The binder covers a broad, mostly helical face of glutathione transferase from a rosid plant, and the sequence shown may be only one domain of the protein. Glutathione transferases are best known for attaching glutathione to reactive compounds. The covered surface is mixed: exposed aromatic and aliphatic side chains on the helices, a short acidic strand, several loops, and scattered lysines and arginines. The binder is an 80-residue minibinder built from three helices.

Every structure and every binding change described here is computed: a model judges predicted interfaces, and nothing has been measured.

Target sequence: MVMQPFGQVPAFEEGDLKLFESRATTHYIAHEYADKGTQLLLPGSNKTMAVFQLWKEVEAHQFDPPSTKLVFELRYKPHFGMTTDTAVVEEYEAKFAKVLDVYEARLAESKYLACDHFTLADLHHLPTVQYLLGSSAKKLFDSRPHVSAWVADITARPAWSKVMGMLKQ

Starting binder sequence: MRRTELLRDIVESARRWFEENPDRLTAERLLNSVFGLPVELALALELDPPDDEDEDEVDDLVREIIEVMREAEEHWRRRR

Structure prediction before any mutation:
């Protein structure tokens, strides 16, 4: 059985459905449960759906790569007794800062990335944002007031706080 | 469908993946993979609980997924 053909988790199965990218899995779940909780999709006109898709793609292709590299160097390496590569941190802090400048401009115009309420476009940022808040990279969020407010808002959601609280146990 | 059923699907899928792929993780792949599970958990917890939901069962399911994540990290640690 091929649960995850690229060796990544999470894999997801429901009946005969098999998915293996978390961002695809969350979209499927949000669609299937759209009327049973927080509305995390942005249905509507083609334009609102395009903006929603845009910010999901920006997270996956622009935000995630540098933020994940920084989490690996600043949190994971120390956790596993490995030595942080400061040259890599400097490089990726510079790259990530440019991404956050784009976010600062967007969040000055919109409370959340896609629209005026929390969606999957915001939710997908939570893991790397949470881990970077516990590192020296926190300064990159703190120096950008709209990013800082958005980070505080999304990490304070009760669902996320519950998961993070249980992870610390 | 109840969110406990969704949480069970997430648990079973995660456990099956780690049982089938314990030796194929790089550190970067492990990191990327384990970040997805907390997002799926948070999404499930954004759903409305039904009136008759057992909160202890929900908490137990979330703990199971966290245990899978910790087992994966420990497995990787032993092999580095």

In the starting model, helix 2 of the binder lies at the center. Its F35 reaches the target's V71, P127, T128 and Y131, while L31 covers T68, F72 and Y76. Helix 1 meets the target's F12 and E13, and helix 3 runs along M166, L167 and F80. Each variant below is compared with the best design so far, the parent.

## V39T

V39 sits on helix 2 of the binder and packs against the target's L123 and P127. The mutation swaps a valine for a threonine of similar shape but greater polarity. Variant V39T, scored against the target: no predicted change in affinity, so the parent stays. T39 keeps L123 and loses P127. The similar size of the two side chains probably explains why so little changes.

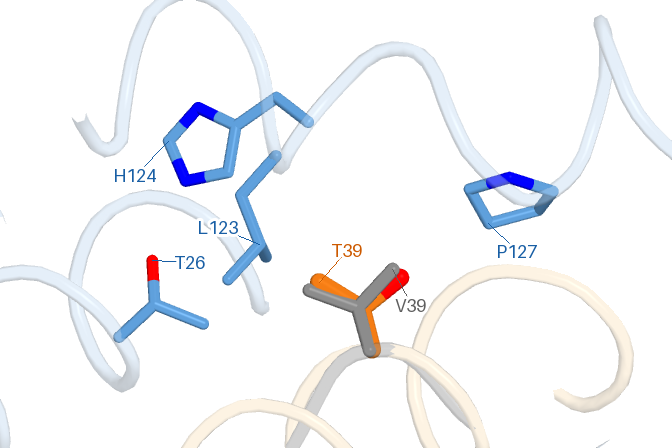
Close-up of V39T, with the old side chain gray, the new one orange and target residues T26, L123, H124 and P127 blue. Here and below, any dashes link polar atoms that lie close in one sampled model; some don't hold up in repeat predictions, and the text doesn't count them.

## L45E

Further along helix 2, L45 rests on the target's A159 and K162. The mutation puts a carboxylate there, within reach of the lysine. Grafting L45E onto the parent loosens its predicted grip on the target, and the mutation is dropped. E45 does form a salt bridge with K162 and still touches A159, but contacts made by L43 and D48 elsewhere are lost. The likely reason is that one salt bridge doesn't repay burying a charge where a greasy side chain sat.

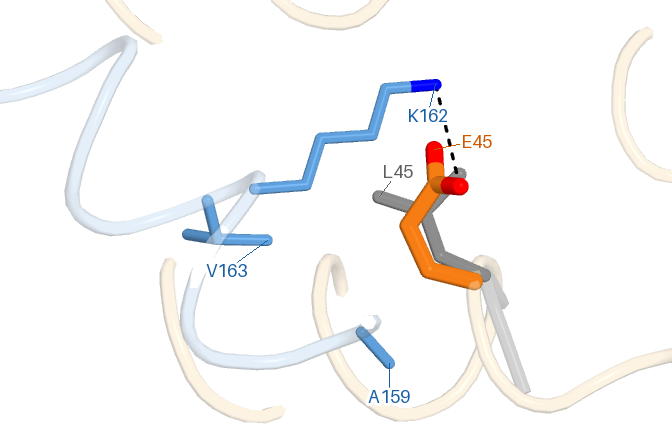
Close-up of L45E beside target residues A159, K162 and V163.

## E73D

E73, on helix 3, hydrogen-bonds to the target's Y76 and packs on F80. Aspartate keeps the charge on a side chain one carbon shorter. Flag on E73D: possible affinity loss, by prediction, so E73 remains. D73 still packs on F80, but its hydrogen bond now goes to H79 instead of Y76. The shorter reach may suit this site less well, though the local contacts look nearly equivalent.

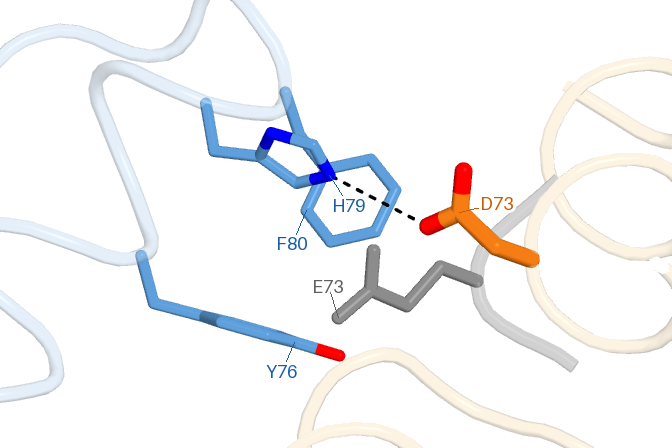
Close-up of E73D beside target residues Y76, H79 and F80.

## D48L + E73D

This variant repeats E73D and adds D48L. D48 lies in the loop after helix 2, where it pairs backbone to backbone with the target's K36 and packs on K36 and G37. Variant D48L + E73D, scored against the target: a predicted loss in affinity, and neither mutation is kept. L48 packs on Y33 and K36 without the backbone pairing, and D73 holds only F80. Since E73D alone also scores worse, the share owed to D48L can't be separated.

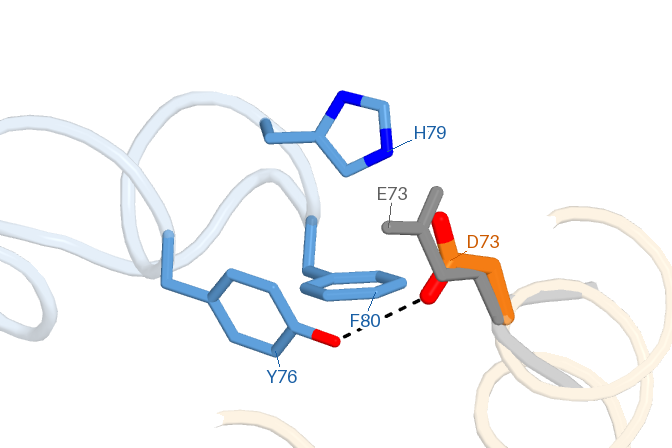
Close-up of E73D, from the variant that also carries D48L, beside target residues Y76, H79 and F80.

## L45M

Back at L45, still packed on the target's A159 and K162, the mutation is now to methionine, which is nonpolar and flexible. Grafting L45M onto the parent leaves its predicted grip on the target unchanged, and leucine stays. M45 touches the same two residues. Set beside L45E, this suggests that the site tolerates a change of shape better than the arrival of a charge.

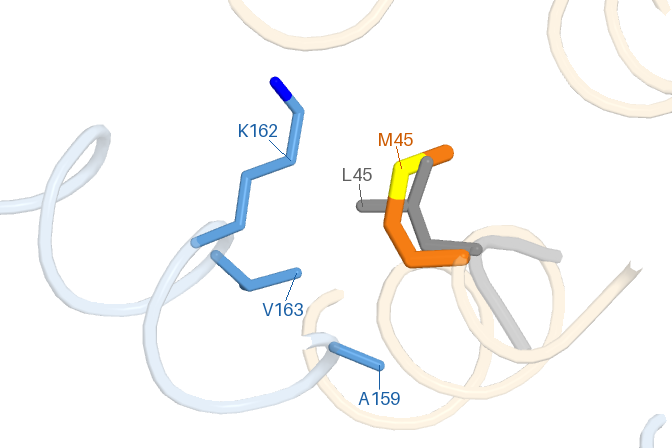
Close-up of L45M beside target residues A159, K162 and V163.

## A27G

A27 sits near the start of helix 2 and packs on the target's F72. Glycine removes its only side-chain carbon. Flag on A27G: a possible no-op for predicted affinity, so the parent is unchanged. G27 is left with only a marginal contact to F72. Alanine's methyl group is small, so there is probably little to lose.

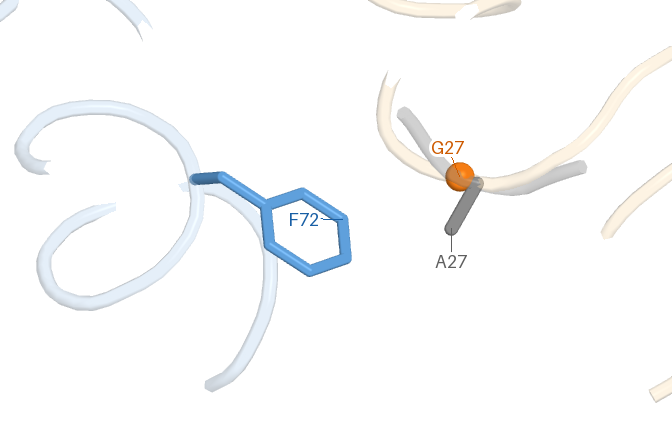
Close-up of A27G beside target residue F72.

## R16K + E28D + L31I + R80H

Four mutations arrive together. R16, on helix 1, packs on the target's M3 and forms a salt bridge with E13; E28, on helix 2, has no steady contact; L31 covers T68, F72 and Y76; R80, at the C-terminus, packs on M82. Variant R16K + E28D + L31I + R80H, scored against the target: no predicted change in affinity, and the parent carries on. K16 keeps both contacts, D28 still touches nothing steadily, I31 gives up Y76, and H80 lets go of M82. The swaps are mostly conservative in charge or greasiness, which fits a flat result, though opposing effects could be hidden.

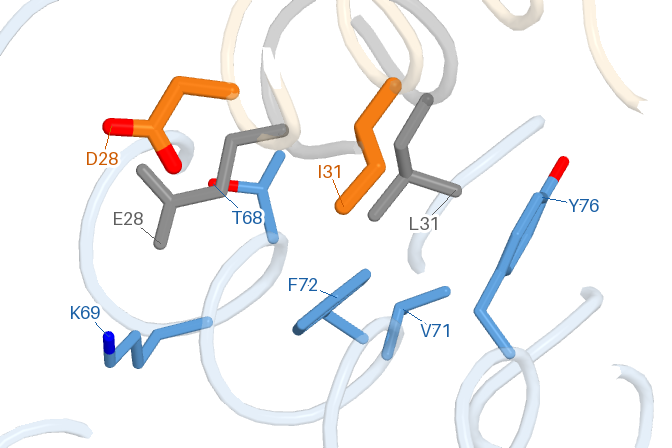
Close-up of L31I and E28D beside target residues T68, K69, V71, F72 and Y76.

## A14S + E40Q

A14, on helix 1, only grazes the target's A11, while E40, on helix 2, packs on P10 and T25. The second mutation removes a charge but keeps the side chain's length and polarity. Grafting A14S + E40Q onto the parent leaves its predicted grip unchanged, so both are set aside. S14 has no steady contact, and Q40 keeps just a light touch on T25. The charge at 40 may matter little, but the pairing prevents a firm reading.

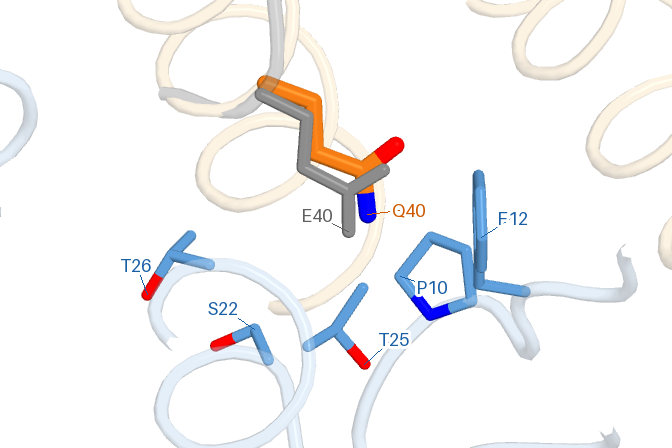
Close-up of E40Q beside target residues P10, F12, S22, T25 and T26.

## D9S + E73Q

D9, on helix 1, sits near the target's E14, an unfavorable pairing of like charges. E73 again starts with its hydrogen bond to Y76 and its packing on F80. Flag on D9S + E73Q: a possible no-op for predicted affinity, and the parent stands. S9 packs on F12, while Q73 keeps F80 but loses the hydrogen bond. Glutamine matches glutamate in length, which may be why it avoids the loss seen with aspartate, although D9S could be masking a cost.

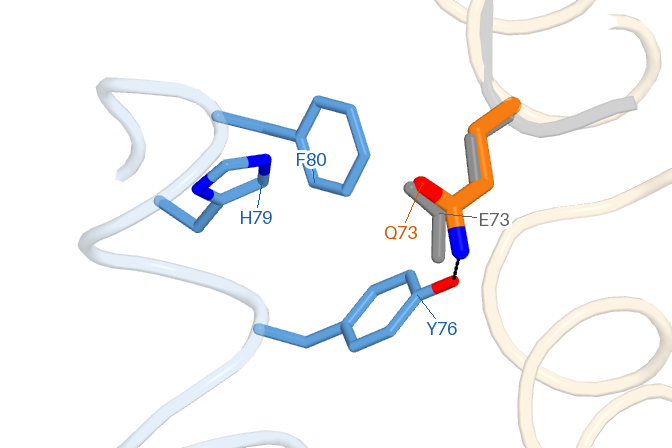
Close-up of E73Q beside target residues Y76, H79 and F80.

## R2T + A27P + E28Y + G36A

R2, near the N-terminus, and E28 make no steady contact; A27 packs on the target's F72; G36, on helix 2, grazes P10 and S22. Variant R2T + A27P + E28Y + G36A, scored against the target: a predicted gain in affinity, and all four mutations enter the new parent. P27 packs on F72 and Y76, and Y28 packs on T68. T2 remains without steady contact, and A36 only grazes V9 and S22. The added nonpolar and aromatic surface at 27 and 28 is a plausible source of the gain, but no variant isolates it.

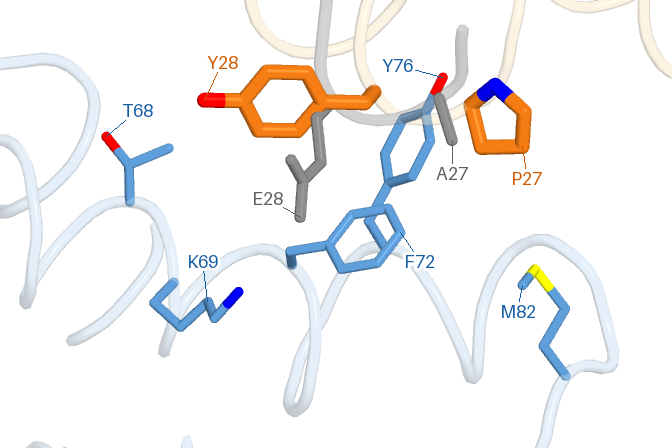
Close-up of A27P and E28Y beside target residues T68, K69, F72, Y76 and M82.

## R29K + L37P + L41N + R80V

In the new parent, three of these residues lie on helix 2: R29 packs on the target's Q8, L37 on P10 and L41 on V163. R80's side chain hydrogen-bonds to the backbone of F80. Grafting R29K + L37P + L41N + R80V onto the parent loosens its predicted grip, and all four are rejected. K29 grazes F6 and G7, N41 grazes V163, and P37 and V80 make no steady contact. Weaker contact at all four positions fits the result, without showing which costs most.

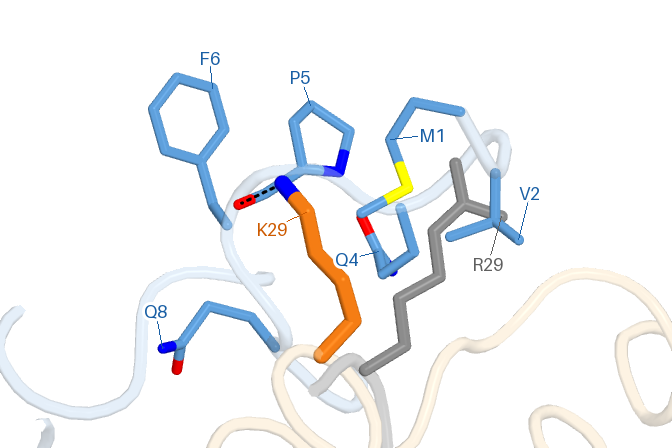
Close-up of R29K beside target residues M1, V2, Q4, P5, F6 and Q8.

## L6Y + N21D + L31Q + E46K

L6, on helix 1, packs on the target's F12 and I29; N21, in the following loop, grazes G7; L31 packs on V71, F72 and Y76. E46, late in helix 2, hydrogen-bonds to T38, packs on L40 and A159, and forms a salt bridge with R157. Flag on L6Y + N21D + L31Q + E46K: a possible large affinity loss, by prediction, and the parent is retained. The binder shifts in its modelled position. Y6 loses F12, D21 loses G7, Q31 bonds to the backbone of T68 but gives up V71, and K46 faces R157 with like charge. That repulsion is one likely contributor among four changes.

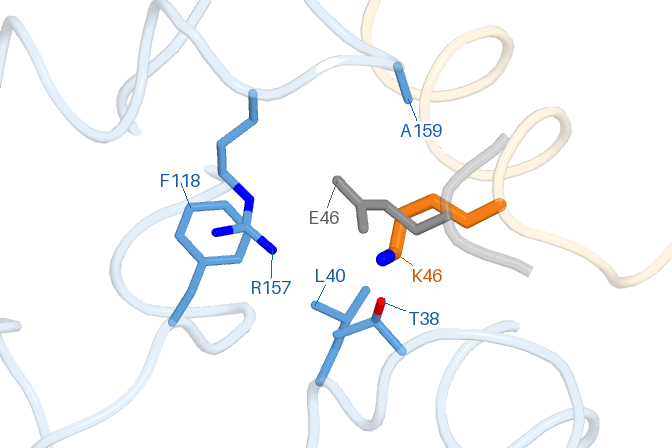
Close-up of E46K beside target residues T38, L40, F118, R157 and A159.

## N32R

N32, on helix 2, merely grazes the target's Q8 and T68. Arginine is longer and positively charged. Variant N32R, scored against the target: a predicted gain in affinity, and R32 joins the parent. It forms a salt bridge with D64 and hydrogen-bonds to T68, though it also sits near R23, another positive charge. The attraction to D64 probably outweighs that repulsion.

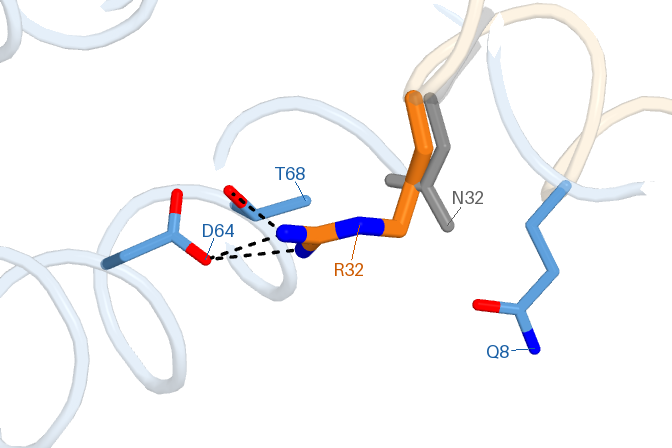
Close-up of N32R beside target residues Q8, D64 and T68.

## S13A

S13, on helix 1, packs on the target's F12, and its side chain hydrogen-bonds to the backbone of E13. Alanine removes the hydroxyl. Grafting S13A onto the parent loosens its predicted grip, so serine stays. A13 only grazes A11 and F12, and contacts from P27 and Y28 thin out too. Losing the hydrogen bond is the simplest explanation.

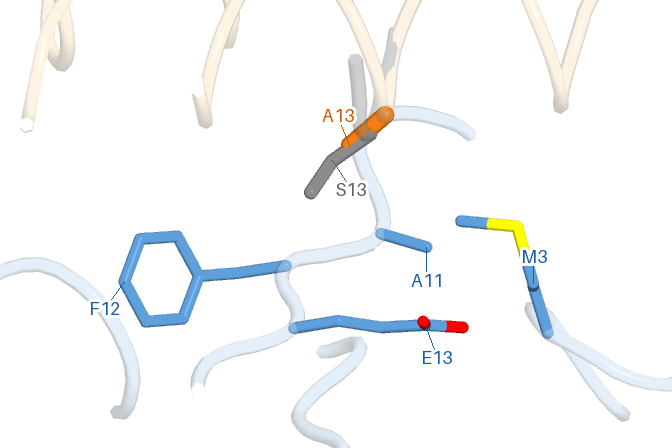
Close-up of S13A beside target residues M3, A11, F12 and E13.

## E40M

In the current parent, E40 grazes the target's F12, T25 and T26. Methionine is about as long but uncharged and nonpolar. Flag on E40M: possible affinity loss, by prediction, and E40 is kept. M40 actually packs more firmly, on T25 and I29, while M1 and I10 lose contacts elsewhere. The site may favor a polar side chain, but the local contacts alone don't explain the loss.

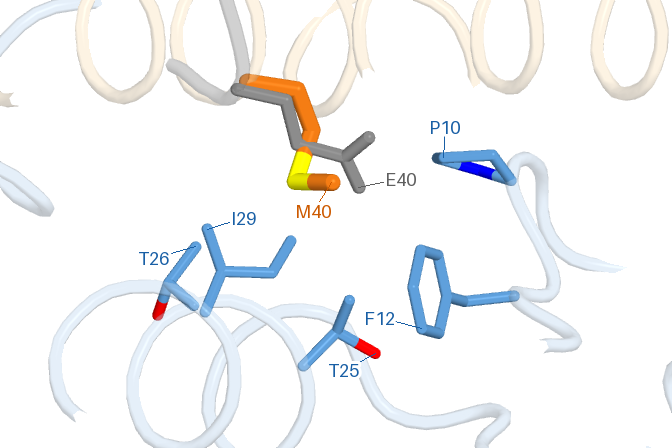
Close-up of E40M beside target residues P10, F12, T25, T26 and I29.

## R29T + P38L

Both positions are on helix 2. R29's side chain hydrogen-bonds to the backbone of the target's F6, and P38 packs on W160. Variant R29T + P38L, scored against the target: a predicted gain in affinity, and both mutations are carried forward. T29 just grazes Q8, but L38 reaches P127, W160, M164 and L167. Meanwhile S13 loses its contacts with F12 and E13. The wider nonpolar contact of L38 is the likelier source of the gain, though the two mutations are never tested apart.

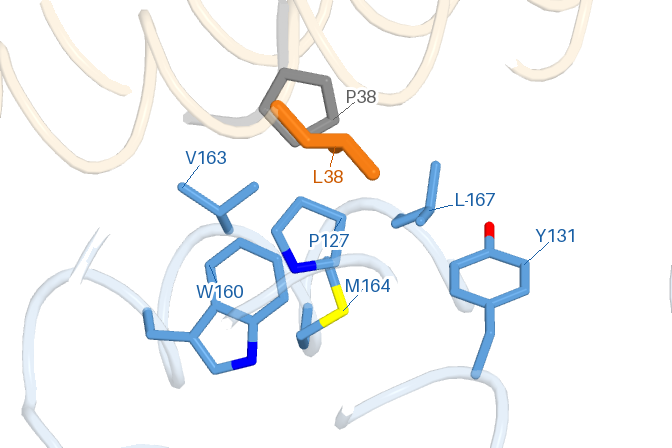
Close-up of P38L beside target residues P127, Y131, W160, V163, M164 and L167.

## R3Q + E73D

R3, on helix 1, grazes the target's Y33. E73 now hydrogen-bonds to H79 and packs on H79 and F80. Grafting R3Q + E73D onto the parent loosens its predicted grip, and neither is adopted. Q3 has no steady contact, whereas D73 keeps every contact E73 had. The contacts at 73 therefore don't explain the loss, even though it matches the earlier results with aspartate.

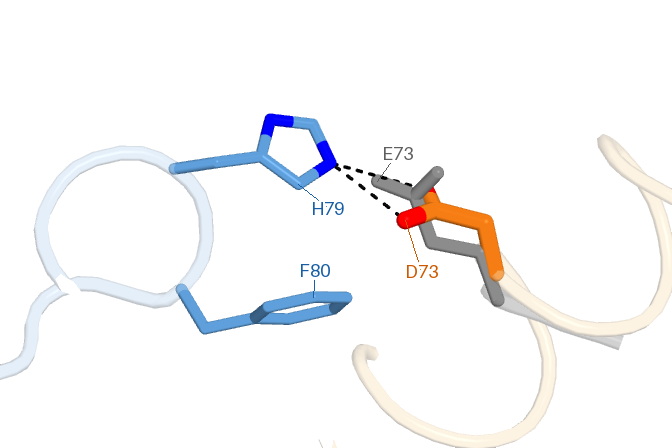
Close-up of E73D, from the variant that also carries R3Q, beside target residues H79 and F80.

## The final design

The overall best is the parent left standing: the starting binder with R2T, A27P, E28Y, R29T, N32R, G36A and P38L. Its predicted affinity is far better than the start's, and its interface is modelled with confidence.

Final binder sequence: MTRTELLRDIVESARRWFEENPDRLTPYTLLRSVFALLVELALALELDPPDDEDEDEVDDLVREIIEVMREAEEHWRRRR

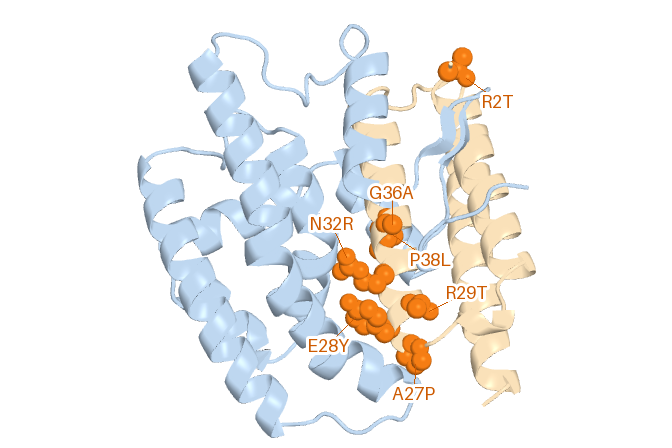
The whole final complex, with the target pale blue, the binder pale orange and the side chains that differ from the start shown as orange spheres.

## What this target wants from a binder

The predictions favor a helix 2 that is greasy where it meets the target's hydrophobic patches and charged where a partner waits. At 38, leucine suits the patch formed by P127, W160, M164 and L167; at 27 and 28, proline and tyrosine suit the area around F72. Both lessons come from combined mutations, so they remain provisional. Position 45 accepts leucine or methionine over A159 and K162, but not glutamate. F35, A42 and L43 also line this interface, but they are never varied, so their importance is inferred from contacts alone.

Charge is predicted to pay best at 32, where arginine meets the target's D64, the one gain that comes from a single mutation. At 46, glutamate faces R157, and a lysine there is best avoided, although its cost is known only from a group of four. On helix 3, the binder's E55 and D59 both pair with the target's K162 in the final model; neither is tested, but keeping an acid at each is sensible.

At 73, the predictions favor glutamate over aspartate, which accompanies a loss each time it appears; glutamine looks tolerable, with D9S alongside. At 40, glutamate is preferred to methionine, and glutamine seems acceptable in combination. Serine beats alanine at 13 in the one direct test, yet its contacts vanish in the final model without preventing a gain, so that preference may depend on the surrounding design. Position 39 is forgiving, since valine and threonine score alike. Above all, more contact is not always better: E40M and L45E each gain a local interaction and still lose predicted affinity.